Side-chain replacements in a nanobody against an EthD domain-containing protein

The target is an EthD domain-containing protein from Physalacriaceae: MATGTIQTDRVRVALFFKRKEGLTLEEFYHHWFEGLSKMLLSSPIFVDNVLKYEQLRIDSEAAAMLKSVGFEPPEQWDGMALLEAESFEKIFAIFQSEEYKTTIGPYEDQFLQRKAAQIFPLKFAVFLDKTESNRPQT

The starting nanobody, numbered sequentially along its chain, is: QVQLQESGGGLVQAGGSLRLSCAASGYTDSILRTGWYRQAPGKEREFVAAIYLLDTTKYADSVKGRFTISRDNAKNTVYLQMNSLKPEDTAVYYCAARLLYGGGKLYWGQGTQVTVSS

Modelled complex:
Amino acid sequence: MATGTIQTDRVRVALFFKRKEGLTLEEFYHHWFEGLSKMLLSSPIFVDNVLKYEQLRIDSEAAAMLKSVGFEPPEQWDGMALLEAESFEKIFAIFQSEEYKTTIGPYEDQFLQRKAAQIFPLKFAVFLDKTESNRPQT
Amino acid sequence: QVQLQESGGGLVQAGGSLRLSCAASGYTDSILRTGWYRQAPGKEREFVAAIYLLDTTKYADSVKGRFTISRDNAKNTVYLQMNSLKPEDTAVYYCAARLLYGGGKLYWGQGTQVTVSS
């Protein structure tokens, strides 16, 4: 893989979520981490089309420390997800699938505000990566 | 590292049945999907069936209604029950696993021969 160039064989999508009104953050994380993740990892179209799926939580303690040194507070998001796939079409196919419309989307409505979610289709370049993202392969 | 071993292949007459087994060992908790693929002489390897977490399944159109994929979690084994076999089903059958990690890489077994005589 070329370092420091825009990747041509993969794309990413970032999703930002707000929790459904009336939920605590802990209730949101439970549905998101335990419920949705299991549902997605059981879904053939998701597993077949997605190369990487990450759930990202804002660390409120770290955010407070950054504010103390002059960084603006983050927007009021409760969670972020990153998807990586070979193309945007593979990711979009998931949202258009029967399973998403009848099962996954309705489950998401129980704990997050789907209409308020923001979705960013992204191309990306890797300039530095000292991690071994494929470590379990060996 | 996950390791896969197929068994249960053989020679069978058209209309007959076979059950293939794919036994997994190693870090099996990381398996998201176990699938069966087949390759006939002179042809590309093709998808046959797969089983995912919570026993969701997927089948190629050519085998729907004749083949059933299933899993025995206690034995870490995935089965492919093949009924109403046709000469066109003759191939080397491979099982393959996709893991939580590894960028979508498939871990393949060695294959087992299935021959359907007319």

All structures and binding effects described here are computed, and none is measured.

When Thr56 to Arg is introduced into the nanobody's CDR2, binding is predicted to improve. Threonine hydrogen-bonds to the backbone of target Ser42 and rests against target Pro44. Arginine keeps these contacts, and its long, positively charged side chain also reaches target Glu99. That salt bridge is the likely source of the gain, although binder Arg98 also picks up a hydrogen bond to the backbone of target Asp48. This variant becomes the working design.

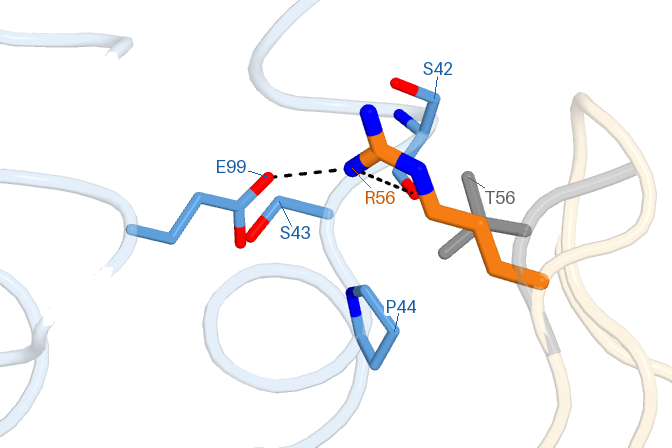
Thr56 to Arg beside target Ser42, Pro44 and Glu99, with the old side chain in gray, the new one in orange and target residues in blue. Only one of the repeated predictions is pictured each time, with dashes for its possible hydrogen bonds; some don't hold up in repeat predictions, and the text doesn't count them.

Tyr52 to Val, Leu53 to Gln and Arg56 to Leu are evaluated together, and the prediction is strongly unfavorable. In the working design, Tyr52 lies against target Pro44, Val47 and Asp48 and hydrogen-bonds to the aspartate, while Leu53 touches target Ser42. Valine lacks tyrosine's reach and hydroxyl, and leucine cannot form the salt bridge of Arg56. The variant has no reliable modelled position on the target, so the loss cannot be traced to any one replacement.

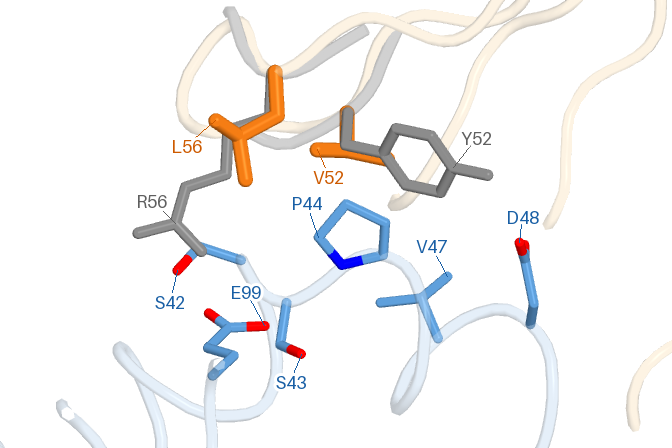
Arg56 to Leu and Tyr52 to Val, laid onto the earlier design's pose near target Pro44, Val47, Asp48 and Glu99.

Where Arg33 to Lys, Leu100 to Tyr and Gly104 to Val are made, predicted affinity is roughly preserved. Lys33, in CDR1, keeps the salt bridge to target Asp48 but gives up contact with target Val47. In CDR3, Tyr100 loses leucine's hold on target Leu41, while Val104 settles against target Leu51, which glycine only grazed. Gains and losses may cancel here, and the working design stays as it is.

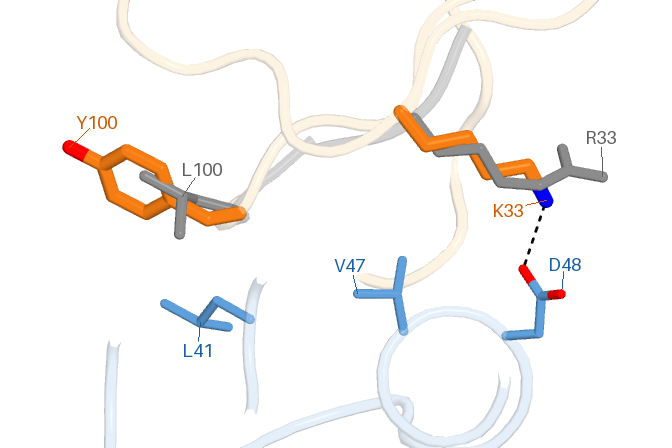
Arg33 to Lys and Leu100 to Tyr, with target Leu41, Val47 and Asp48.

The Arg56 to Gly variant shows much poorer predicted binding, and no dependable arrangement of the complex emerges. Glycine has no side chain to cover target Pro44 or pair with target Glu99, and it may also make CDR2 more flexible. Because this replacement stands alone, it marks position 56 as important.

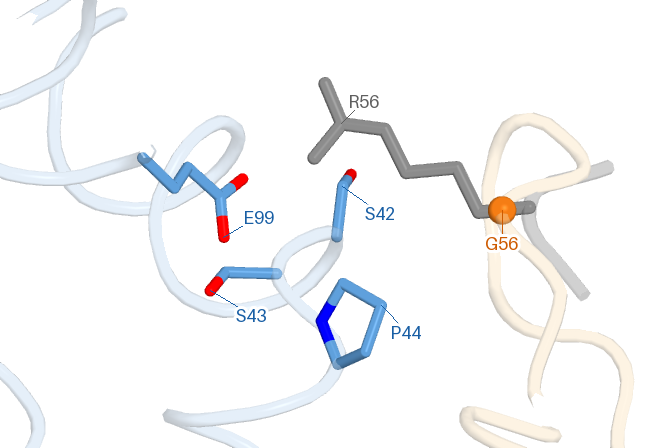
Arg56 to Gly, with target Ser42, Pro44 and Glu99.

The binder is altered by Tyr52 to Asp, Leu53 to Pro and Gly103 to Arg. Its modelled grip is greatly loosened, and its placement becomes uncertain. Aspartate would put a negative charge near target Asp48, proline could distort CDR2, and arginine adds bulk where glycine only brushed target Leu51. Any of these could contribute.

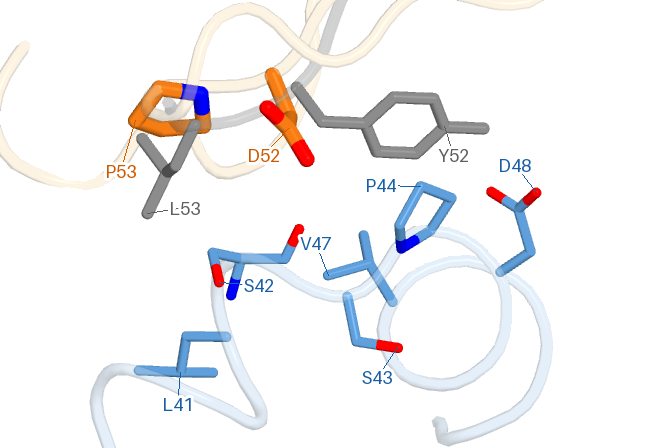
Tyr52 to Asp and Leu53 to Pro, laid onto the earlier design's pose near target Ser42, Pro44, Val47 and Asp48.

Arg56 to Ile is predicted to bind far more loosely than the working design. Isoleucine still meets target Pro44, but the hydrogen bond to target Ser42 and the salt bridge to target Glu99 disappear. Binder Arg98 also loses its bond to the backbone of target Asp48. Nonpolar contact with the proline is apparently not enough.

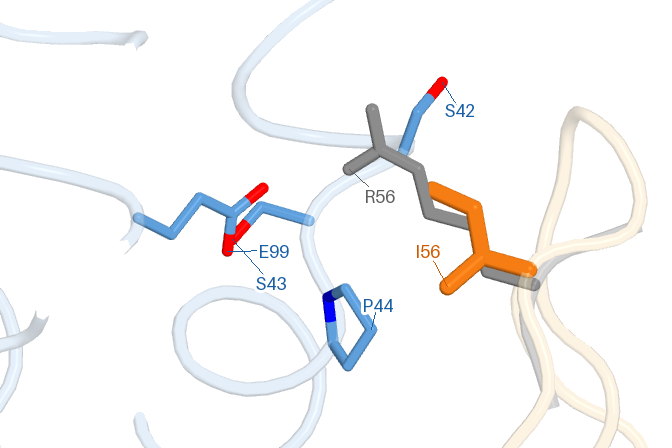
Arg56 to Ile, with target Ser42, Pro44 and Glu99.

When Tyr107 to Phe is introduced, computed binding is essentially unchanged. Neither ring makes lasting contact with the target, so the hydroxyl of this CDR3 residue seems dispensable. The working design keeps its tyrosine.

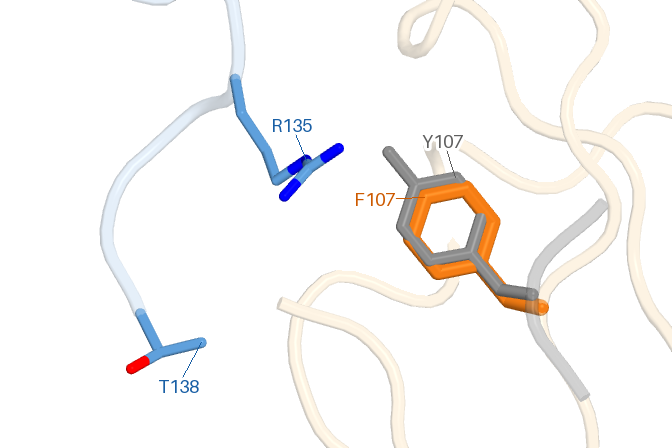
Tyr107 to Phe, with target Arg135 and Thr138.

Arg56 to Leu is evaluated alone, and the prediction is unfavorable. Like isoleucine, leucine retains contact with target Pro44 and forfeits the polar links to target Ser42 and Glu99. The penalty is smaller, perhaps because leucine does not branch next to the backbone, but neither hydrophobic residue matches arginine.

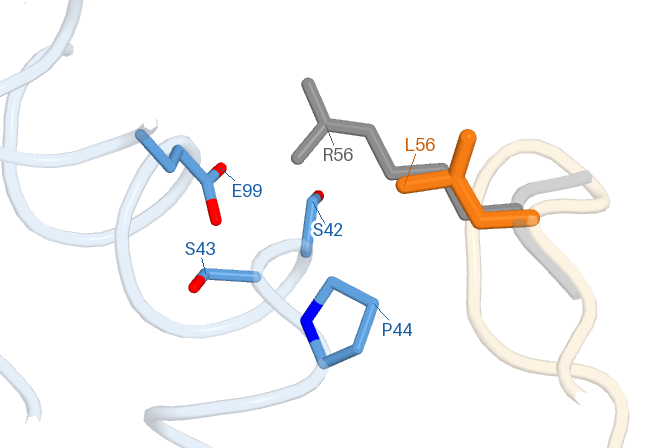
Arg56 to Leu, with target Ser42, Pro44 and Glu99.

Where Arg56 to Thr, Arg98 to Asn and Tyr107 to Ile are made, predicted affinity drops sharply. Returning to threonine sacrifices the salt bridge to target Glu99, which the first trial suggests is costly. Arg98, in CDR3, hydrogen-bonds to the backbone of target Val47 and Asp48, whereas the shorter asparagine holds no steady contact. Binder Leu100 also leaves target Leu41, and position 107 remains unengaged. The damage may therefore be shared between CDR2 and CDR3.

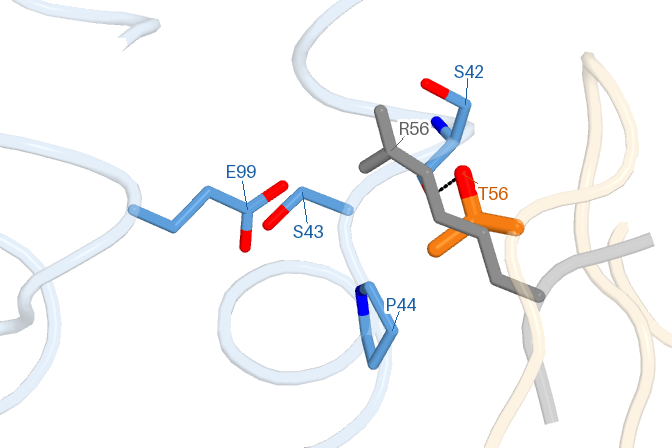
Arg56 to Thr, with target Ser42, Pro44 and Glu99.

The Leu54 to Trp variant shows poorer predicted binding. Both side chains lie against target Ser42, so the contacts do not explain the decline. The large ring finds no new partner and may simply fit this part of CDR2 less well.

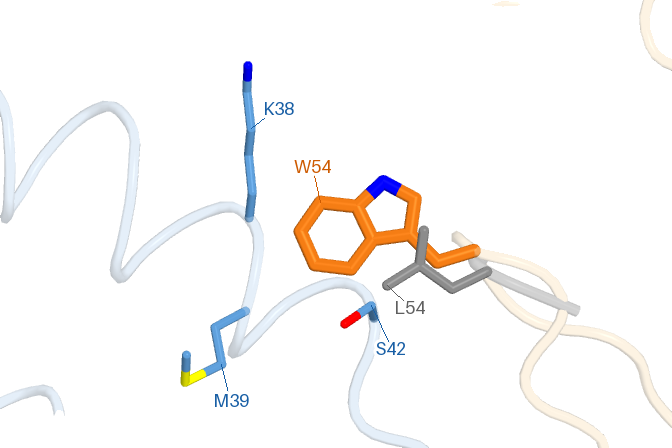
Leu54 to Trp, with target Lys38, Met39 and Ser42.

The binder is altered by Leu32 to Lys, Gly103 to Asn and Tyr107 to Glu. Its predicted grip is much weaker, and the complex cannot be modelled with confidence. Leu32, in CDR1, normally sits against target Leu41 and Val47, a hydrophobic patch where burying a charge would be costly. That makes lysine a plausible cause, since the other positions have little or no target contact, but the trial does not isolate it.

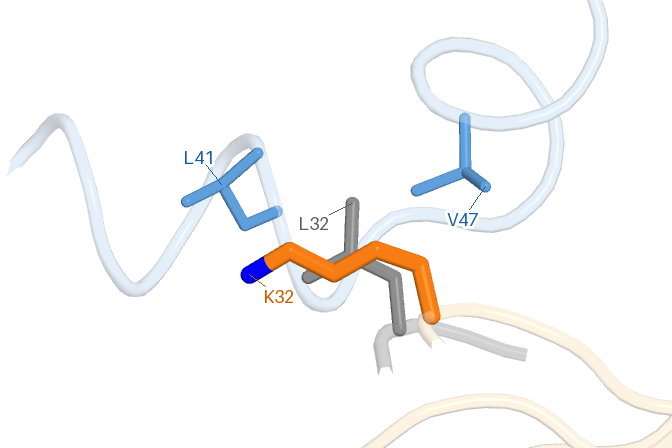
Leu32 to Lys, with target Leu41 and Val47.

Asp29 to Ser, Leu100 to Ile and Lys105 to Asp together give a binder that is probably looser than the working design, by prediction. Positions 29 and 105 have no persistent target contact before or after, while Ile100 loses leucine's contact with target Leu41. Different branching may be enough to break that contact, though the charge changes could also matter.

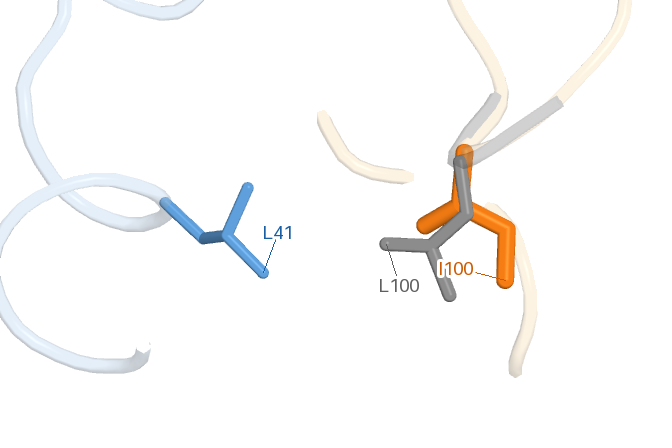
Leu100 to Ile, with target Leu41.

When Arg33 to Lys is introduced by itself, binding is predicted to improve. Lysine again keeps the salt bridge to target Asp48 and releases target Val47. Other binder residues adjust: Lys58 meets target Pro44, Tyr101 meets target Pro136, and Arg98 trades its backbone hydrogen bond with target Asp48 for one with target Val50. The slimmer side chain may let the interface settle better, and the result suggests that its companions in the third trial masked a benefit. Lys33 joins the working design.

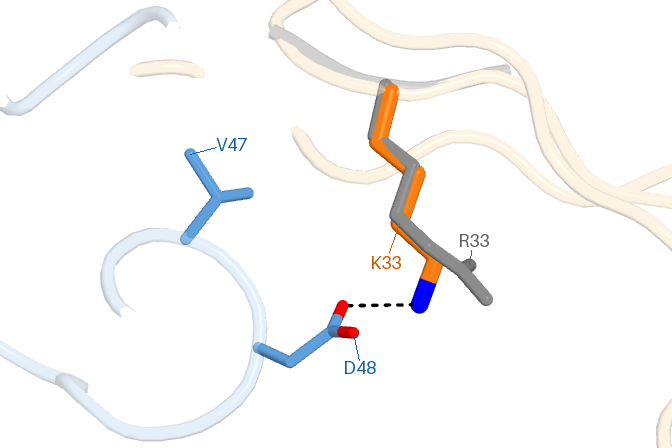
Arg33 to Lys, with target Val47 and Asp48.

Tyr27 to Phe, Leu54 to Phe and Arg98 to Gln are evaluated together, and the prediction is unfavorable. Position 27 stays out of contact, and Phe54 touches target Ser42 as leucine did. Gln98 only skims target Val47, losing arginine's hydrogen bonds to the backbone of target Val47 and Val50. Binder Arg56 also loses its bond to target Ser42, and binder Lys58 leaves target Pro44. Both the weak contact at 98 and another aromatic ring at 54 are reasonable suspects.

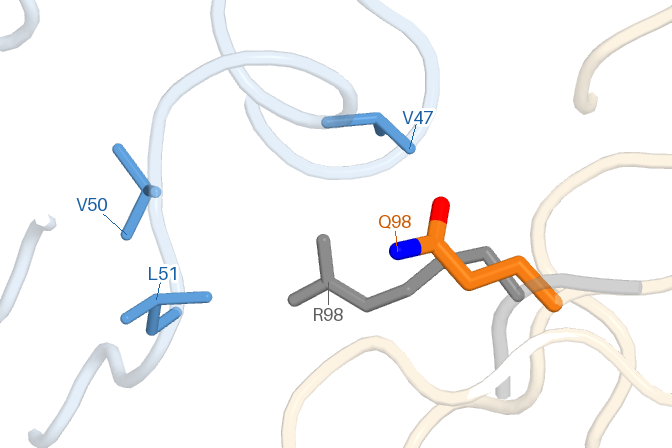
Arg98 to Gln, with target Val47, Val50 and Leu51.

Where Tyr27 to Phe, Arg98 to Ile and Leu100 to Arg are made, predicted affinity climbs. Ile98 gives up the backbone hydrogen bonds but fits against target Val47, as the polar asparagine and glutamine did not. Hydrophobic contact can apparently stand in for those bonds. Arg100 maintains contact with target Leu41, presumably through the nonpolar stem of its side chain. Phe27 remains unengaged, and binder Lys58 moves off target Pro44. No replacement can be credited alone, and all three enter the working design.

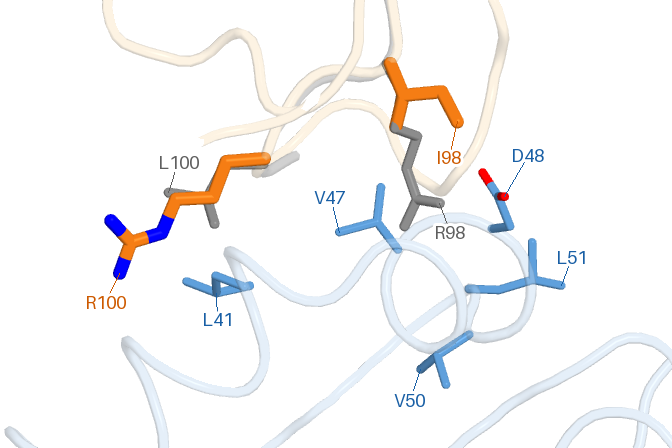
Arg98 to Ile and Leu100 to Arg, with target Leu41, Val47, Asp48 and Val50.

The variant with Lys33 to Asn, Lys58 to His and Gly103 to Met shows much poorer predicted binding and has no trustworthy placement. Both lysines form salt bridges with target Asp48, and neither asparagine nor a mostly neutral histidine offers their charge or reach. Losing that pairing is a likely cause, although methionine's bulk near target Leu51 may contribute.

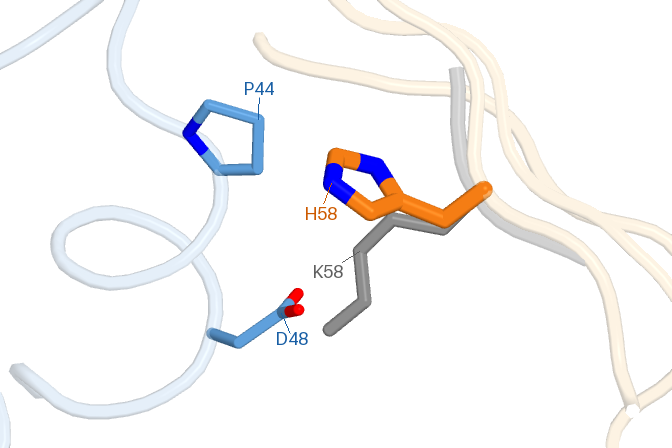
Lys58 to His, laid onto the earlier design's pose near target Pro44 and Asp48.

The binder is altered by Leu32 to Tyr, Tyr52 to Lys and Leu53 to Ile. Its computed grip is greatly loosened, again without a reliable model of the complex. Tyrosine may crowd target Leu41 and Val47, lysine removes the ring covering target Pro44 and Val47, and isoleucine changes the shape presented to target Ser42. Their separate effects are unknown.

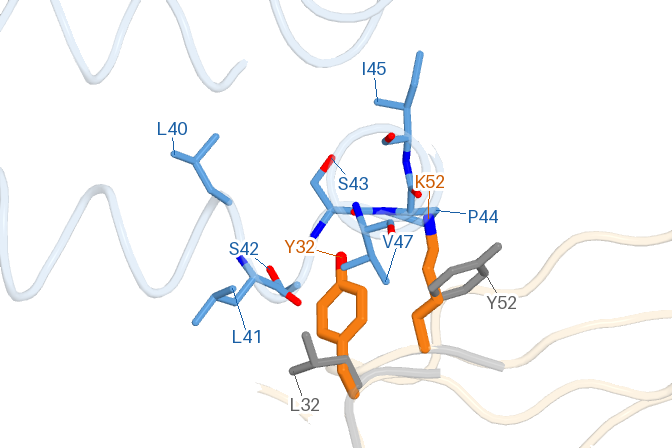
Leu32 to Tyr and Tyr52 to Lys, laid onto the earlier design's pose near target Leu41, Ser42, Pro44 and Val47.

The best design overall carries Tyr27 to Phe, Arg33 to Lys, Thr56 to Arg, Arg98 to Ile and Leu100 to Arg. It has a confidently modelled interface and is predicted to bind far better than the starting nanobody. Its sequence is: QVQLQESGGGLVQAGGSLRLSCAASGFTDSILKTGWYRQAPGKEREFVAAIYLLDRTKYADSVKGRFTISRDNAKNTVYLQMNSLKPEDTAVYYCAAILRYGGGKLYWGQGTQVTVSS

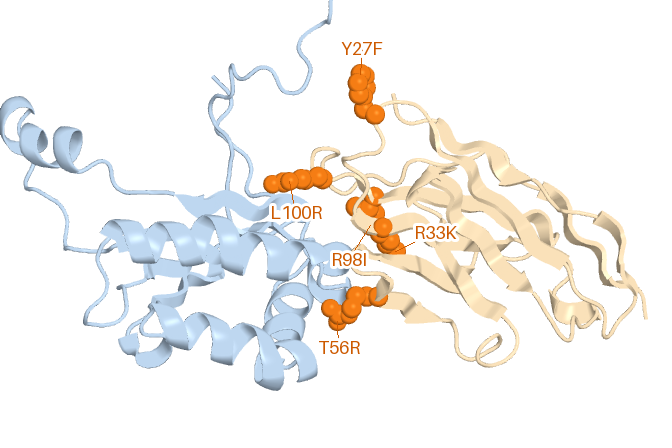
The final complex, with the target in pale blue, the binder in pale orange and the side chains that differ from the start as orange spheres.

The predictions favor a binder that covers the largely helical stretch from target Leu41 to Asp48 and meets the target's acidic residues with positive charges. The clearest preferences are arginine at binder position 56, spanning target Pro44 to reach Glu99, and lysine at 33, which joins binder Lys58 in pairing with target Asp48. The target's hydrophobic Leu41 and Val47 suit binder Leu32, Ile98 and the long stem of Arg100. Binder Tyr52 supplies both a ring and a hydrogen bond, and binder Leu53 and Leu54 rest on target Ser42. Apart from 33, 54 and 56, these interface positions are only changed in groups, so their individual importance is less certain.

The predictions argue against glycine or purely hydrophobic side chains at 56 and against tryptophan at 54. More tentatively, they discourage polar amides at 98, removing the positive charges around target Asp48, and disturbing binder Leu32, Tyr52, Leu53 or Gly103.